# Reading a minibinder interface on a TonB C-terminal domain

A methionine sits among the arginines of a helix in this target, a TonB C-terminal domain-containing protein from Noviherbaspirillum. The binder is a 73-residue miniprotein.

Target sequence: MTRLIPHSESRFSVAVKRTIPLLFALFAVSVHAEAPALPAPFDVRVQLARDVEADERFRTYKTAMIRRSGRHLARTMRACRAIAPAPEQKSVVLIADIEADGRAAAVEVKPDNAIGQCFASGFASARYPKPPAYPGRPGFPVMMKISVAR

Starting binder: DDDLDDDLDPEERRYYLAFNRSLDRAIRRYKKARAKAKKKGKKVPELSGPLRFTVGDFTFGFEISPLTLEDLA

Co-folded model of the target and the binder:
């Protein structure tokens, strides 16, 4: 009687099965969100974002992004100033894929340091204008280049 | 999102206003460069400096491409 209670295989199996499928689903969603497009080096993603900035089909979207970025940037900069950079100027290149609903996914920064991660977190926490579809990727590639100096 | 300006606290609003002022300056600077280039019969030079603004002791820079400046102007 006591062995069934502490080591219920059916309850443990069900909990593990339920948790594992949910964690796999969440993990698979995270993996799909991290790799909804084919894995690409950072420099390739930067070039994709530069290409869409130059593409006439997408020019209206980049204007909307810039005009809408001010509020999110203000919150991010205020929050991140506590991680004040050294006296020298620090530059961060941030890339992301903006999903159809305006969520930022696959956010990546270089250099991957404390200030870069703070900007990445702030960028990922906001909702952006809904982008046009981008053929061959689940999200619209964007880049921001941010510098901070004291 | 568009209606969130009033939700910023006073310090966040200082960052927001500083960003918008630097953007307006960049657009005006581009318009000037475009007008000068047109008078000389030349292409507009690529003005690719970052937007710069200062709040307290911090100076921030944001890169905006020349094509984006042209669309904003």
């Amino acid at each position: 009687m006591t062995r069934l209670i502490p080591h219920s295989e059916s309850r443990f199996s069900v909990a593990v099965k339920r948790t594992i499928p949910l964690l796999f689903a969440l993990f698979a969603v995270s993996v799909h969100a991290e790799a909804p497009a084919l894995p690409a080096p950072f420099d390739v993603r930067v070039q994709l974002a530069r290409d869409v900035e130059a593409d006439e089909r997408f020019r209206t979207y980049k204007t909307a992004m810039i005009r809408r970025s001010g509020r999110h940037l203000a919150r991010t900069m205020r929050a991140c100033r506590a991680i004040a950079p050294a006296p020298e100027q620090k530059s961060v290149v941030l890339i992301a894929d903006i999903e159809a609903d305006g969520r930022a996914a696959a956010v990546e920064v270089k250099p991957d340091n404390a200030i870069g991660q703070c900007f990445a977190s702030g960028f990922a926490s906001a909702r952006y204008p809904k982008p046009p579809a981008y053929p061959g990727r689940p999200g619209f590639p964007v880049m921001m280049k941010i510098s901070v100096a004291r | 999102d568009d209606d969130l300006d009033d939700d910023l606290d006073p310090e966040e609003r200082r960052y927001y206003l500083a960003f918008n002022r630097s953007l307006d300056r960049a657009i005006r600077r581009y318009k000037k460069a475009r007008a000068k280039a047109k008078k000389k019969g030349k292409k507009v030079p690529e003005l690719s400096g970052p937007l710069r603004f200062t709040v307290g002791d911090f100076t921030f820079g944001f890169e905006i491409s020349p094509l984006t400046l042209e669309d904003l102007a």

All structures and binding outcomes here are computed, and none has been measured.

At the start, the binder's first helix lies against the target helix bearing Met77, its second strand pairs with target residues Lys145 to Ala149, and its second helix reaches target Arg59 to Arg67. Each trial makes substitutions in the best design so far and is compared with it.

## Trial 1: Asp5→Gly/Phe60→Glu

Problem: Is this variant predicted to bind worse than the starting design?

Solution: Yes, it is worse. Phe60, on the binder's second strand, packs against target Met77 and Val148. Glutamate touches Met77 and Ile146 instead, and placing a charge among these nonpolar groups is the likely cost. Loop position 5 only grazes the target either way.

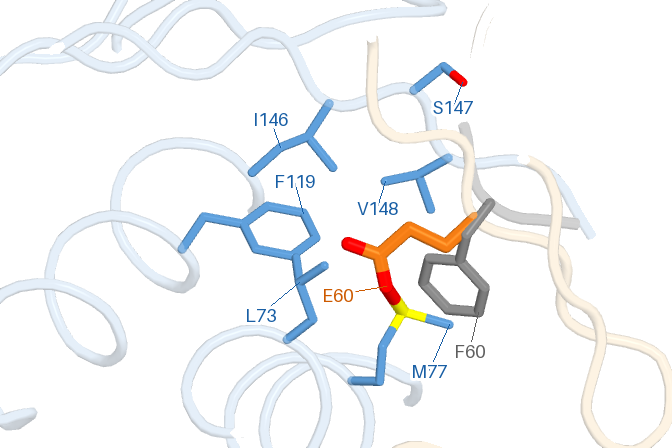
Phe60→Glu near target Met77, Ile146 and Val148, with the old side chain gray, the new one orange and target residues blue. Only one of the repeated predictions is pictured each time, with dashes for its possible hydrogen bonds; the text follows the consensus of the predictions, so the two can differ.

## Trial 2: Asp7→Asn/Glu11→Asn/Leu23→Phe

Problem: In what direction, if any, would these substitutions move predicted binding?

Solution: Downward. Glu11, in the binder's first helix, forms salt bridges with target Arg78 and Arg81. Neutral asparagine keeps only the packing on Arg78, which may explain the decline. Position 7 loses a faint contact, and position 23 still meets target Ile66.

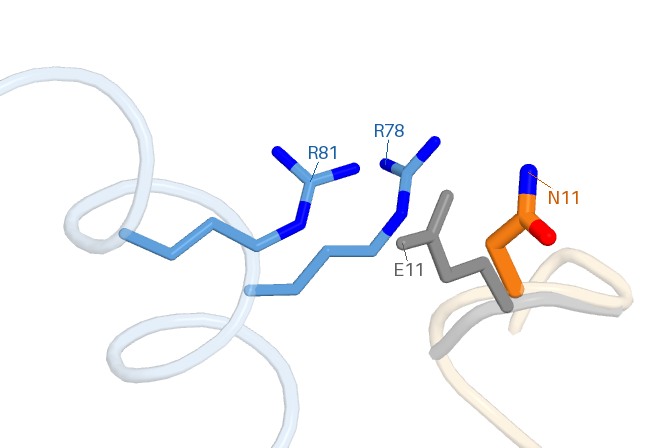
Glu11→Asn beside target Arg78 and Arg81.

## Trial 3: Phe58→Val/Glu70→Asp

Problem: Do these substitutions improve complementarity in the modelled interface?

Solution: Yes, predicted binding improves, and both are carried forward. On the second strand, Val58 keeps target Arg81 and trades Val148 and Arg150 for Ala84. Binder Asp57 now packs on Arg150, and binder Arg52 hydrogen-bonds to target Gln89. A smaller side chain may let its neighbours settle, although Asp70, which has no steady contact, could contribute.

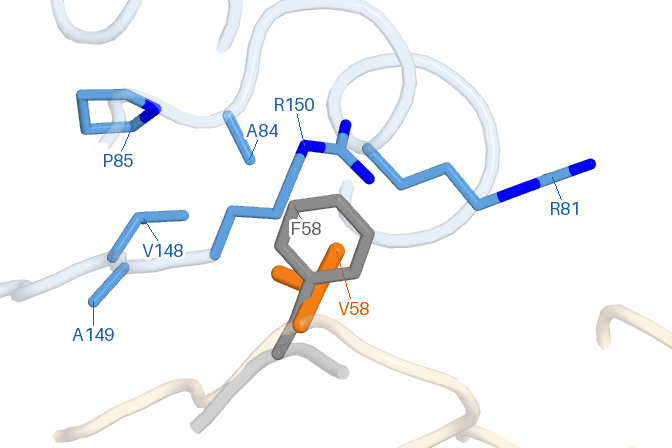
Phe58→Val near target Arg81, Ala84, Val148 and Arg150.

## Trial 4: Tyr15→Thr/Tyr16→Arg/Val58→Tyr

Problem: How would you characterise the impact on the modelled bound state?

Solution: It is greatly destabilised. In the first helix, Tyr15 spans target Ala74, Met77 and Arg78, whereas threonine reaches only Ala74. Arg16 loses the packing on target Arg71 and brings positive charge to a positive surface. Tyr58 touches more of the target than valine, but the new contacts of binder Arg52 and Asp57 disappear. Any of these substitutions could be responsible.

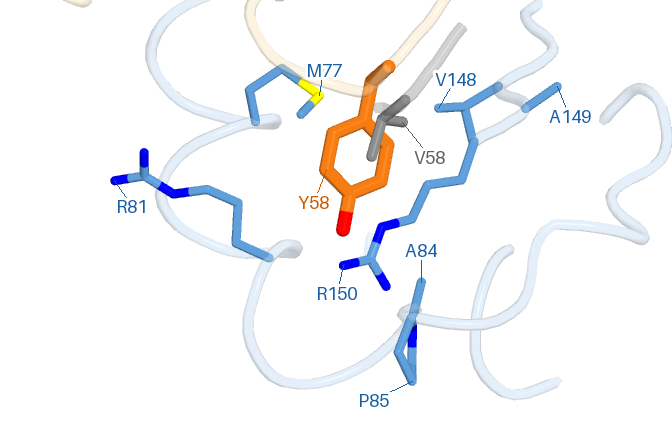
Val58→Tyr near target Met77, Arg81, Val148 and Arg150.

## Trial 5: Asp9→Asn/Asp57→Glu/Phe60→Leu

Problem: What do these substitutions do to the predicted strength of the complex?

Solution: They weaken it greatly. The binder's loops lose the salt bridges from Asp9 to target Arg78 and from Asp57 to target Arg150. Leu60 keeps target Met77 and Val148 and adds Leu73, but no longer reaches Phe119. Poorer charge pairing and a less well filled hydrophobic patch may both matter.

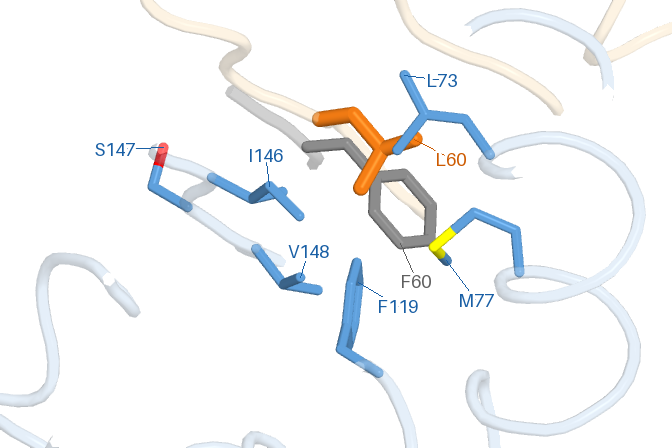
Phe60→Leu near target Leu73, Met77, Phe119 and Val148.

## Trial 6: Asp7→Glu/Tyr15→Phe

Problem: Is this variant predicted to bind worse than the best design so far?

Solution: Yes, far worse. Phe15 keeps the tyrosine's partners and adds target Arg81, while Glu7 makes a backbone hydrogen bond to target Arg75. Elsewhere, binder Leu8, Phe19 and Arg52 lose contacts, but these shifts do not readily explain so large a drop.

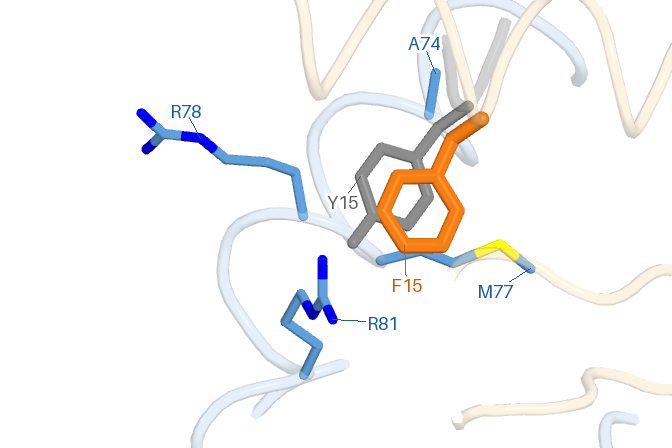
Tyr15→Phe beside target Ala74, Met77, Arg78 and Arg81.

## Trial 7: Tyr16→Phe/Leu51→Ile/Thr68→Val

Problem: In what direction, if any, would predicted binding move?

Solution: It stays about where it is, and the variant is not kept. Phe16 packs on target Gly70 and Arg71 as tyrosine does, suggesting the hydroxyl is dispensable. In the second helix, Val68 gives up a hydrogen bond to target Glu53 but adds packing on Thr63 and Ile66, perhaps an even exchange. Position 51 makes no steady contact.

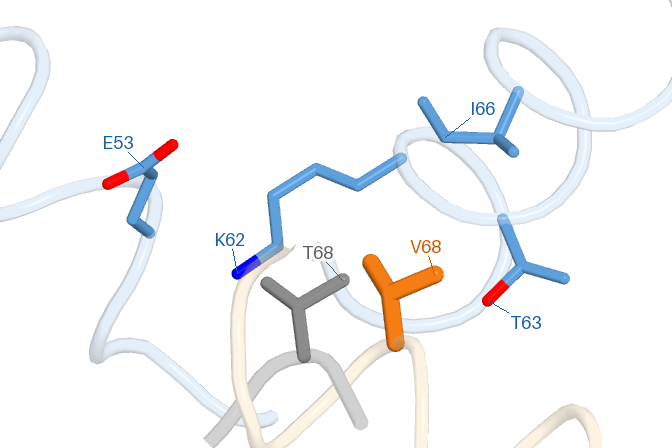
Thr68→Val among target Glu53, Lys62, Thr63 and Ile66.

## Trial 8: Ile27→Val/Thr68→Val

Problem: Does this pair improve complementarity in the modelled interface?

Solution: No, predicted binding is essentially unchanged, so neither is kept. Val68 again exchanges the hydrogen bond for nonpolar packing, and shortening binder Ile27 removes only a glancing touch on target Arg67. Threonine and valine have similar shapes, and position 68 appears to accept either.

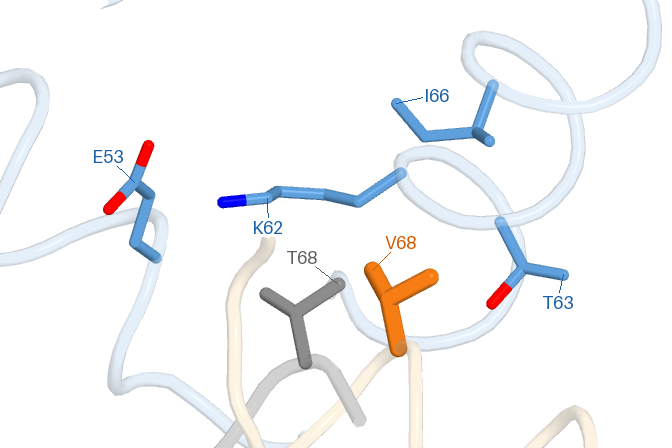
Thr68→Val near target Glu53, Lys62, Thr63 and Ile66.

## Trial 9: Phe19→Arg/Leu72→Glu

Problem: How would you characterise the impact on the modelled bound state?

Solution: It is destabilised. Phe19, in the first helix, rests on target Ser69 and Gly70, whose small size leaves room for a ring. Arginine replaces that packing with a hydrogen bond to the backbone of target Ile66. Near the binder's C-terminus, Leu72 covers target Thr63, Ile66 and Arg67, while glutamate merely brushes Arg59. Lost nonpolar packing at either position could be the cause.

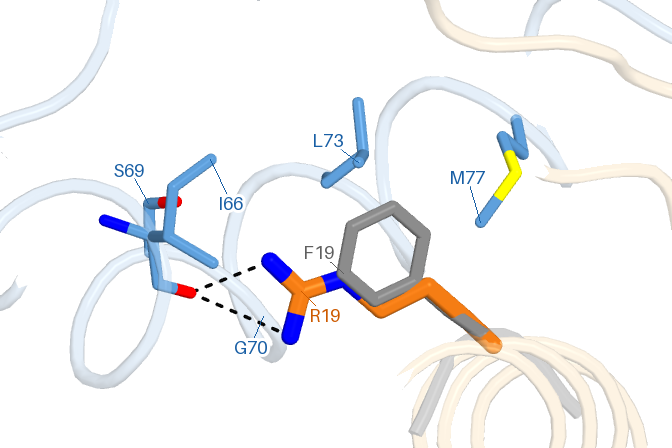
Phe19→Arg near target Ile66, Ser69 and Gly70.

## Trial 10: Glu12→Arg/Phe60→Leu/Leu72→Met

Problem: What happens to the predicted strength of the complex?

Solution: It weakens. Glu12, in the first helix, forms a salt bridge with target Arg75, whereas arginine puts like charge beside Arg75 and Arg78, probably causing repulsion. Leu60 again falls short of target Phe119. Met72 preserves the leucine's packing partners and seems the mildest change.

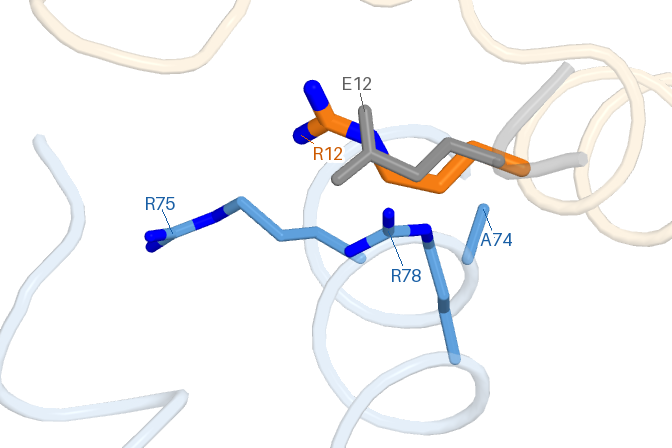
Glu12→Arg beside target Ala74, Arg75 and Arg78.

## Trial 11: Ile27→Asp/Phe60→Thr/Asp71→Glu

Problem: Is this variant predicted to bind worse than the best design so far?

Solution: Yes, far worse, and the binder shifts on the target. Small, polar Thr60 touches only target Leu73, abandoning Met77, Phe119 and Val148. In the second helix, Glu71 lacks the aspartate's salt bridges to target Arg59 and Lys62, and in the first, Asp27 has no steady contact. Losing the ring as an anchor is a plausible cause, though it is not tested alone.

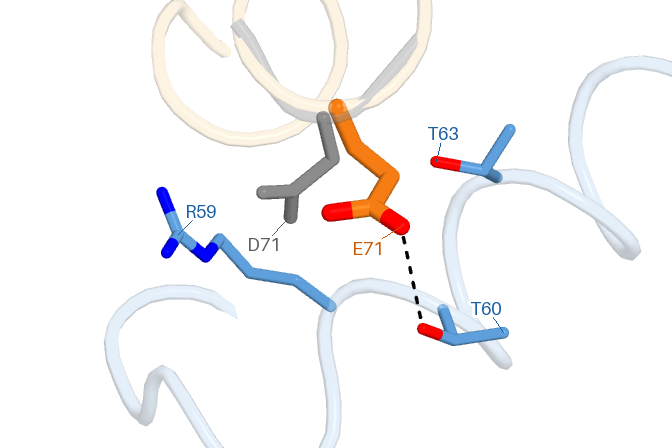
Asp71→Glu near target Arg59 and Thr63, with the old binder laid onto the new pose.

## Trial 12: Asp71→Asn/Leu72→Gly

Problem: In what direction, if any, would this pair move predicted binding?

Solution: Downward. Asn71 hydrogen-bonds to target Thr63 but cannot form salt bridges with Arg59 and Lys62. Gly72 has no side chain to lay on target Thr63, Ile66 and Arg67. The second helix thus loses charge pairing and packing together.

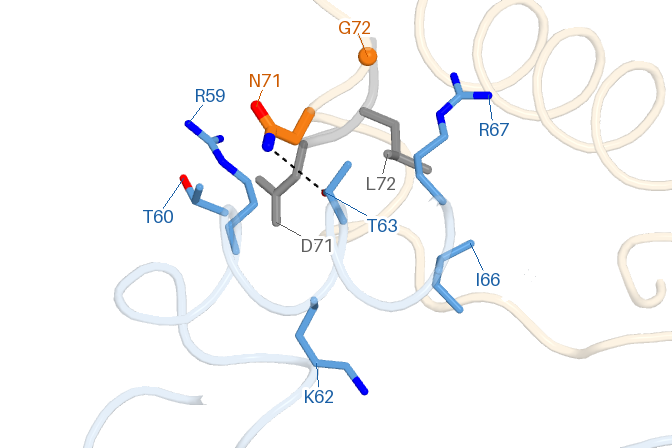
Asp71→Asn/Leu72→Gly near target Arg59, Lys62, Thr63, Ile66 and Arg67.

## Trial 13: Lys42→Gly/Pro45→Gly/Val58→Phe

Problem: Do these substitutions improve complementarity in the modelled interface?

Solution: No, predicted binding worsens. Phe58 adds packing on target Arg150, yet binder Arg52 loses its hydrogen bond to target Gln89. The result fits trial 3 in suggesting that valine suits position 58 better than a ring. However, the glycines, in a loop away from the target, could also loosen the binder.

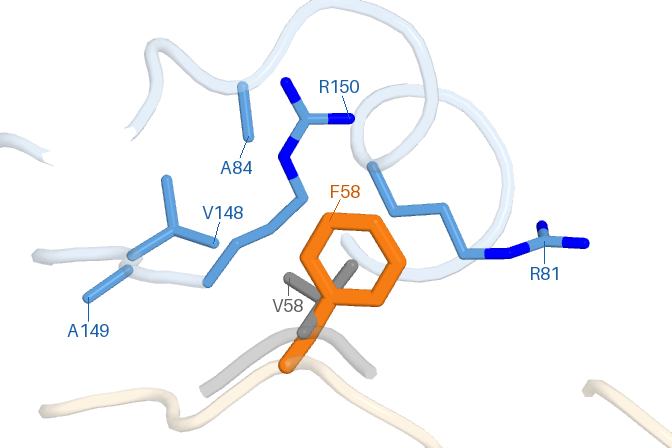
Val58→Phe near target Arg81, Ala84 and Arg150.

## Trial 14: Tyr15→Met/Asn20→Lys/Val44→Leu

Problem: How would you characterise the impact on the modelled bound state?

Solution: It is essentially unaltered, and the variant is not kept. Met15 covers target Ala74, Met77 and Arg78 and also reaches Arg81, so a long, flexible side chain can apparently replace the ring. This makes the missing hydroxyl a poor explanation for trial 6. Binder Lys20 and Leu44 have no steady contacts.

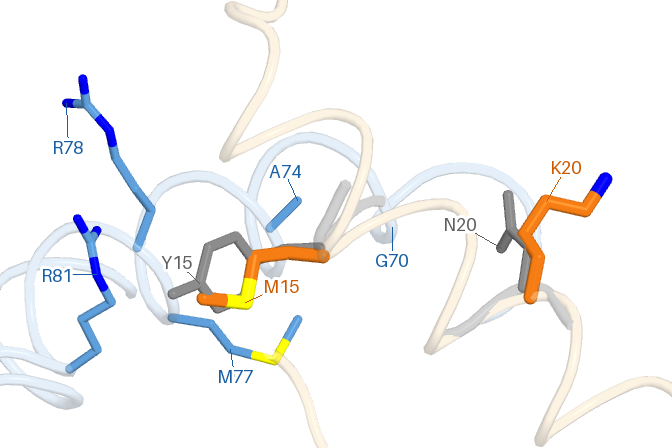
Tyr15→Met/Asn20→Lys near target Gly70, Ala74, Met77, Arg78 and Arg81.

## Trial 15: Glu12→Asp/Leu72→Glu

Problem: What does this pair do to the predicted strength of the complex?

Solution: It weakens it. The shorter Asp12 pairs with target Arg78 instead of Arg75, and binder Glu11 loses its salt bridges to Arg78 and Arg81. Glu72 again forfeits the leucine's packing. Even on a positive target, an acid seems to help only where it can reach a partner without displacing something useful.

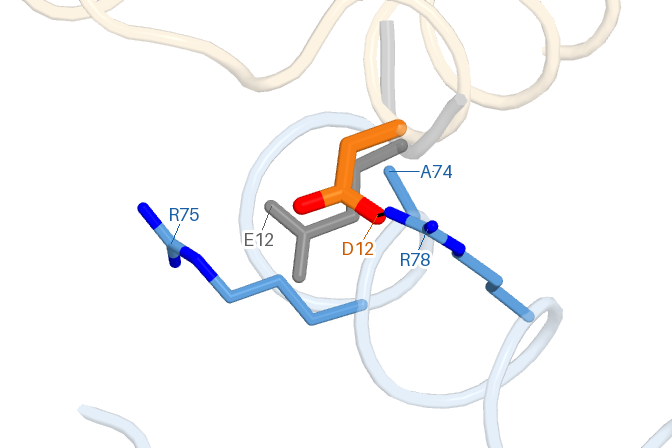
Glu12→Asp beside target Arg75 and Arg78.

## Trial 16: Pro50→Thr/Phe60→Trp/Thr68→Val

Problem: Is this variant predicted to bind worse than the best design so far?

Solution: No, it is better, and all three substitutions are carried forward. Trp60 keeps target Met77, Phe119 and Val148 and extends to Arg81, so the larger ring may fill the site more fully. Val68 packs on target Lys62 and Ile66, but brought no gain in earlier combinations. Tryptophan is the likeliest contributor, though Thr50, which makes no steady contact, could act through the binder's first strand.

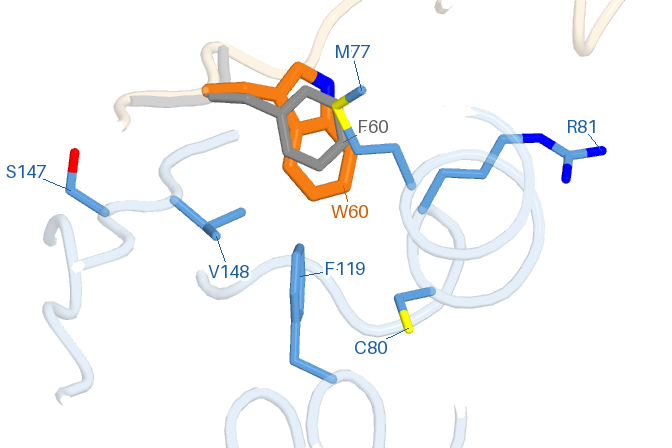
Phe60→Trp among target Met77, Arg81, Phe119 and Val148.

## Trial 17: Asn20→Lys/Asp71→Glu

Problem: In what direction, if any, would this pair move predicted binding?

Solution: It stays put, and the pair is not kept. Glu71 retains the salt bridge to target Arg59 and the packing on Thr63, though not the hydrogen bond to Thr63. Binder position 20 is out of contact either way.

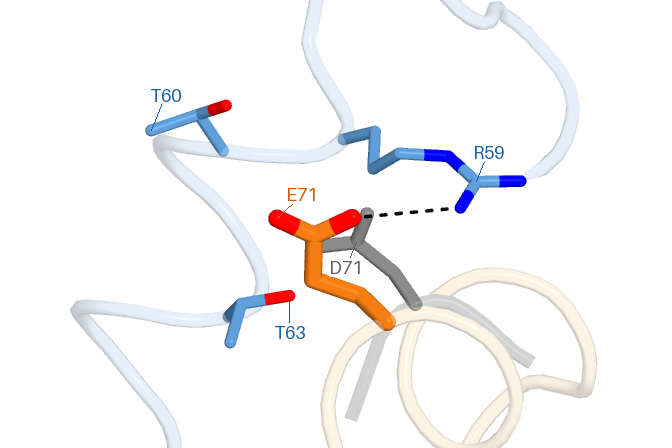
Asp71→Glu beside target Arg59 and Thr63.

## Trial 18: Tyr16→Phe/Asp71→Glu

Problem: Does this pair improve complementarity in the modelled interface?

Solution: No, predicted binding is about the same, so neither is kept. Phe16 again preserves the packing on target Gly70 and Arg71. Glu71 lies against target Arg59 and Thr63 without a salt bridge, suggesting that this particular pairing is not essential.

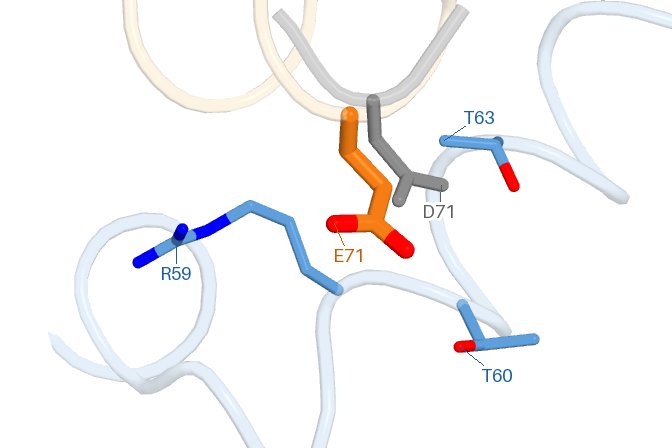
Asp71→Glu near target Arg59 and Thr63.

## Trial 19: Asp9→Ser/Asp57→Gly/Asp71→Glu

Problem: How would you characterise the impact on the modelled bound state?

Solution: It is essentially unaltered, and the variant is not kept. Ser9 and Gly57 give up the salt bridges to target Arg78 and Arg150, while Glu71 pairs with target Arg59. These loop charges appear dispensable here. That casts more suspicion on Leu60 in trial 5, although the background and replacements differ.

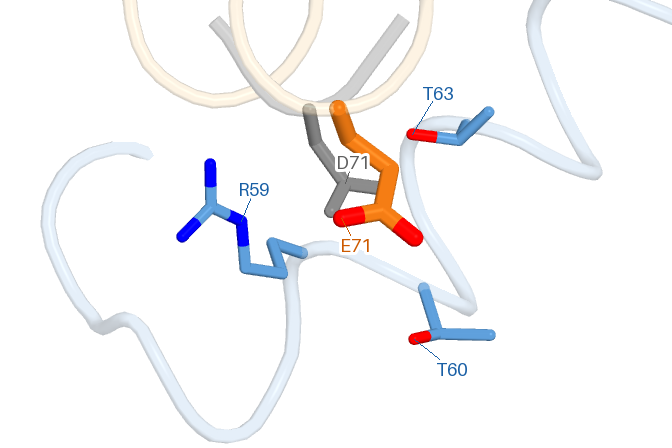
Asp71→Glu next to target Arg59 and Thr63.

## What this target wants from a binder

The best design overall comes from trial 16. It carries Pro50→Thr/Phe58→Val/Phe60→Trp/Thr68→Val/Glu70→Asp and is predicted to bind far better than the start, with a confidently modelled interface.

Final binder: DDDLDDDLDPEERRYYLAFNRSLDRAIRRYKKARAKAKKKGKKVPELSGTLRFTVGDVTWGFEISPLVLDDLA

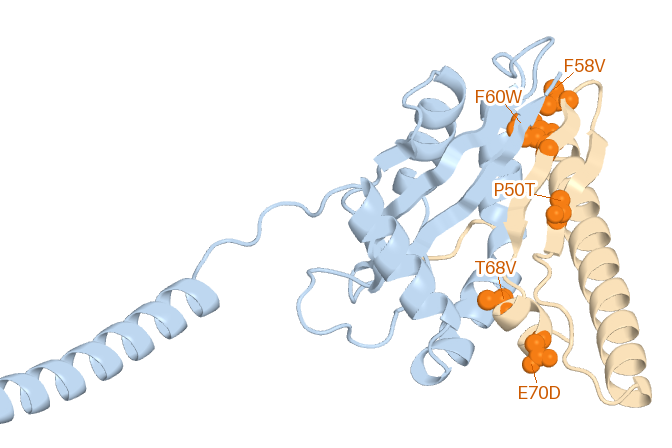
The whole final complex, with the target pale blue, the binder pale orange and side chains that differ from the start shown as orange spheres.

The predictions favor a large aromatic residue at binder position 60, against target Met77, Phe119 and Val148. Tryptophan appears in the best design, while every variant with leucine, threonine or glutamate there fares worse. Nearby, compact valine is favored at 58. Binder Phe62 and the backbone pairing of Thr59, Gly61 and Glu63 with the target strand complete this core, though those positions are untested.

Along the first helix, the predictions favor tyrosine or methionine at 15, an aromatic ring at 16 and phenylalanine at 19. Glutamates at 11 and 12 suit target Arg75, Arg78 and Arg81, whereas the loop acids at 9 and 57 seem optional. In the second helix, the favored residues are threonine or valine at 68, either acid at 71 and leucine at 72.

Because substitutions are always tested together, each preference is an inference. Taken as a whole, the predictions argue against shrinking position 60, placing positive charge opposite the target's arginines, and replacing nonpolar packing at 19 or 72 with a charge or a gap.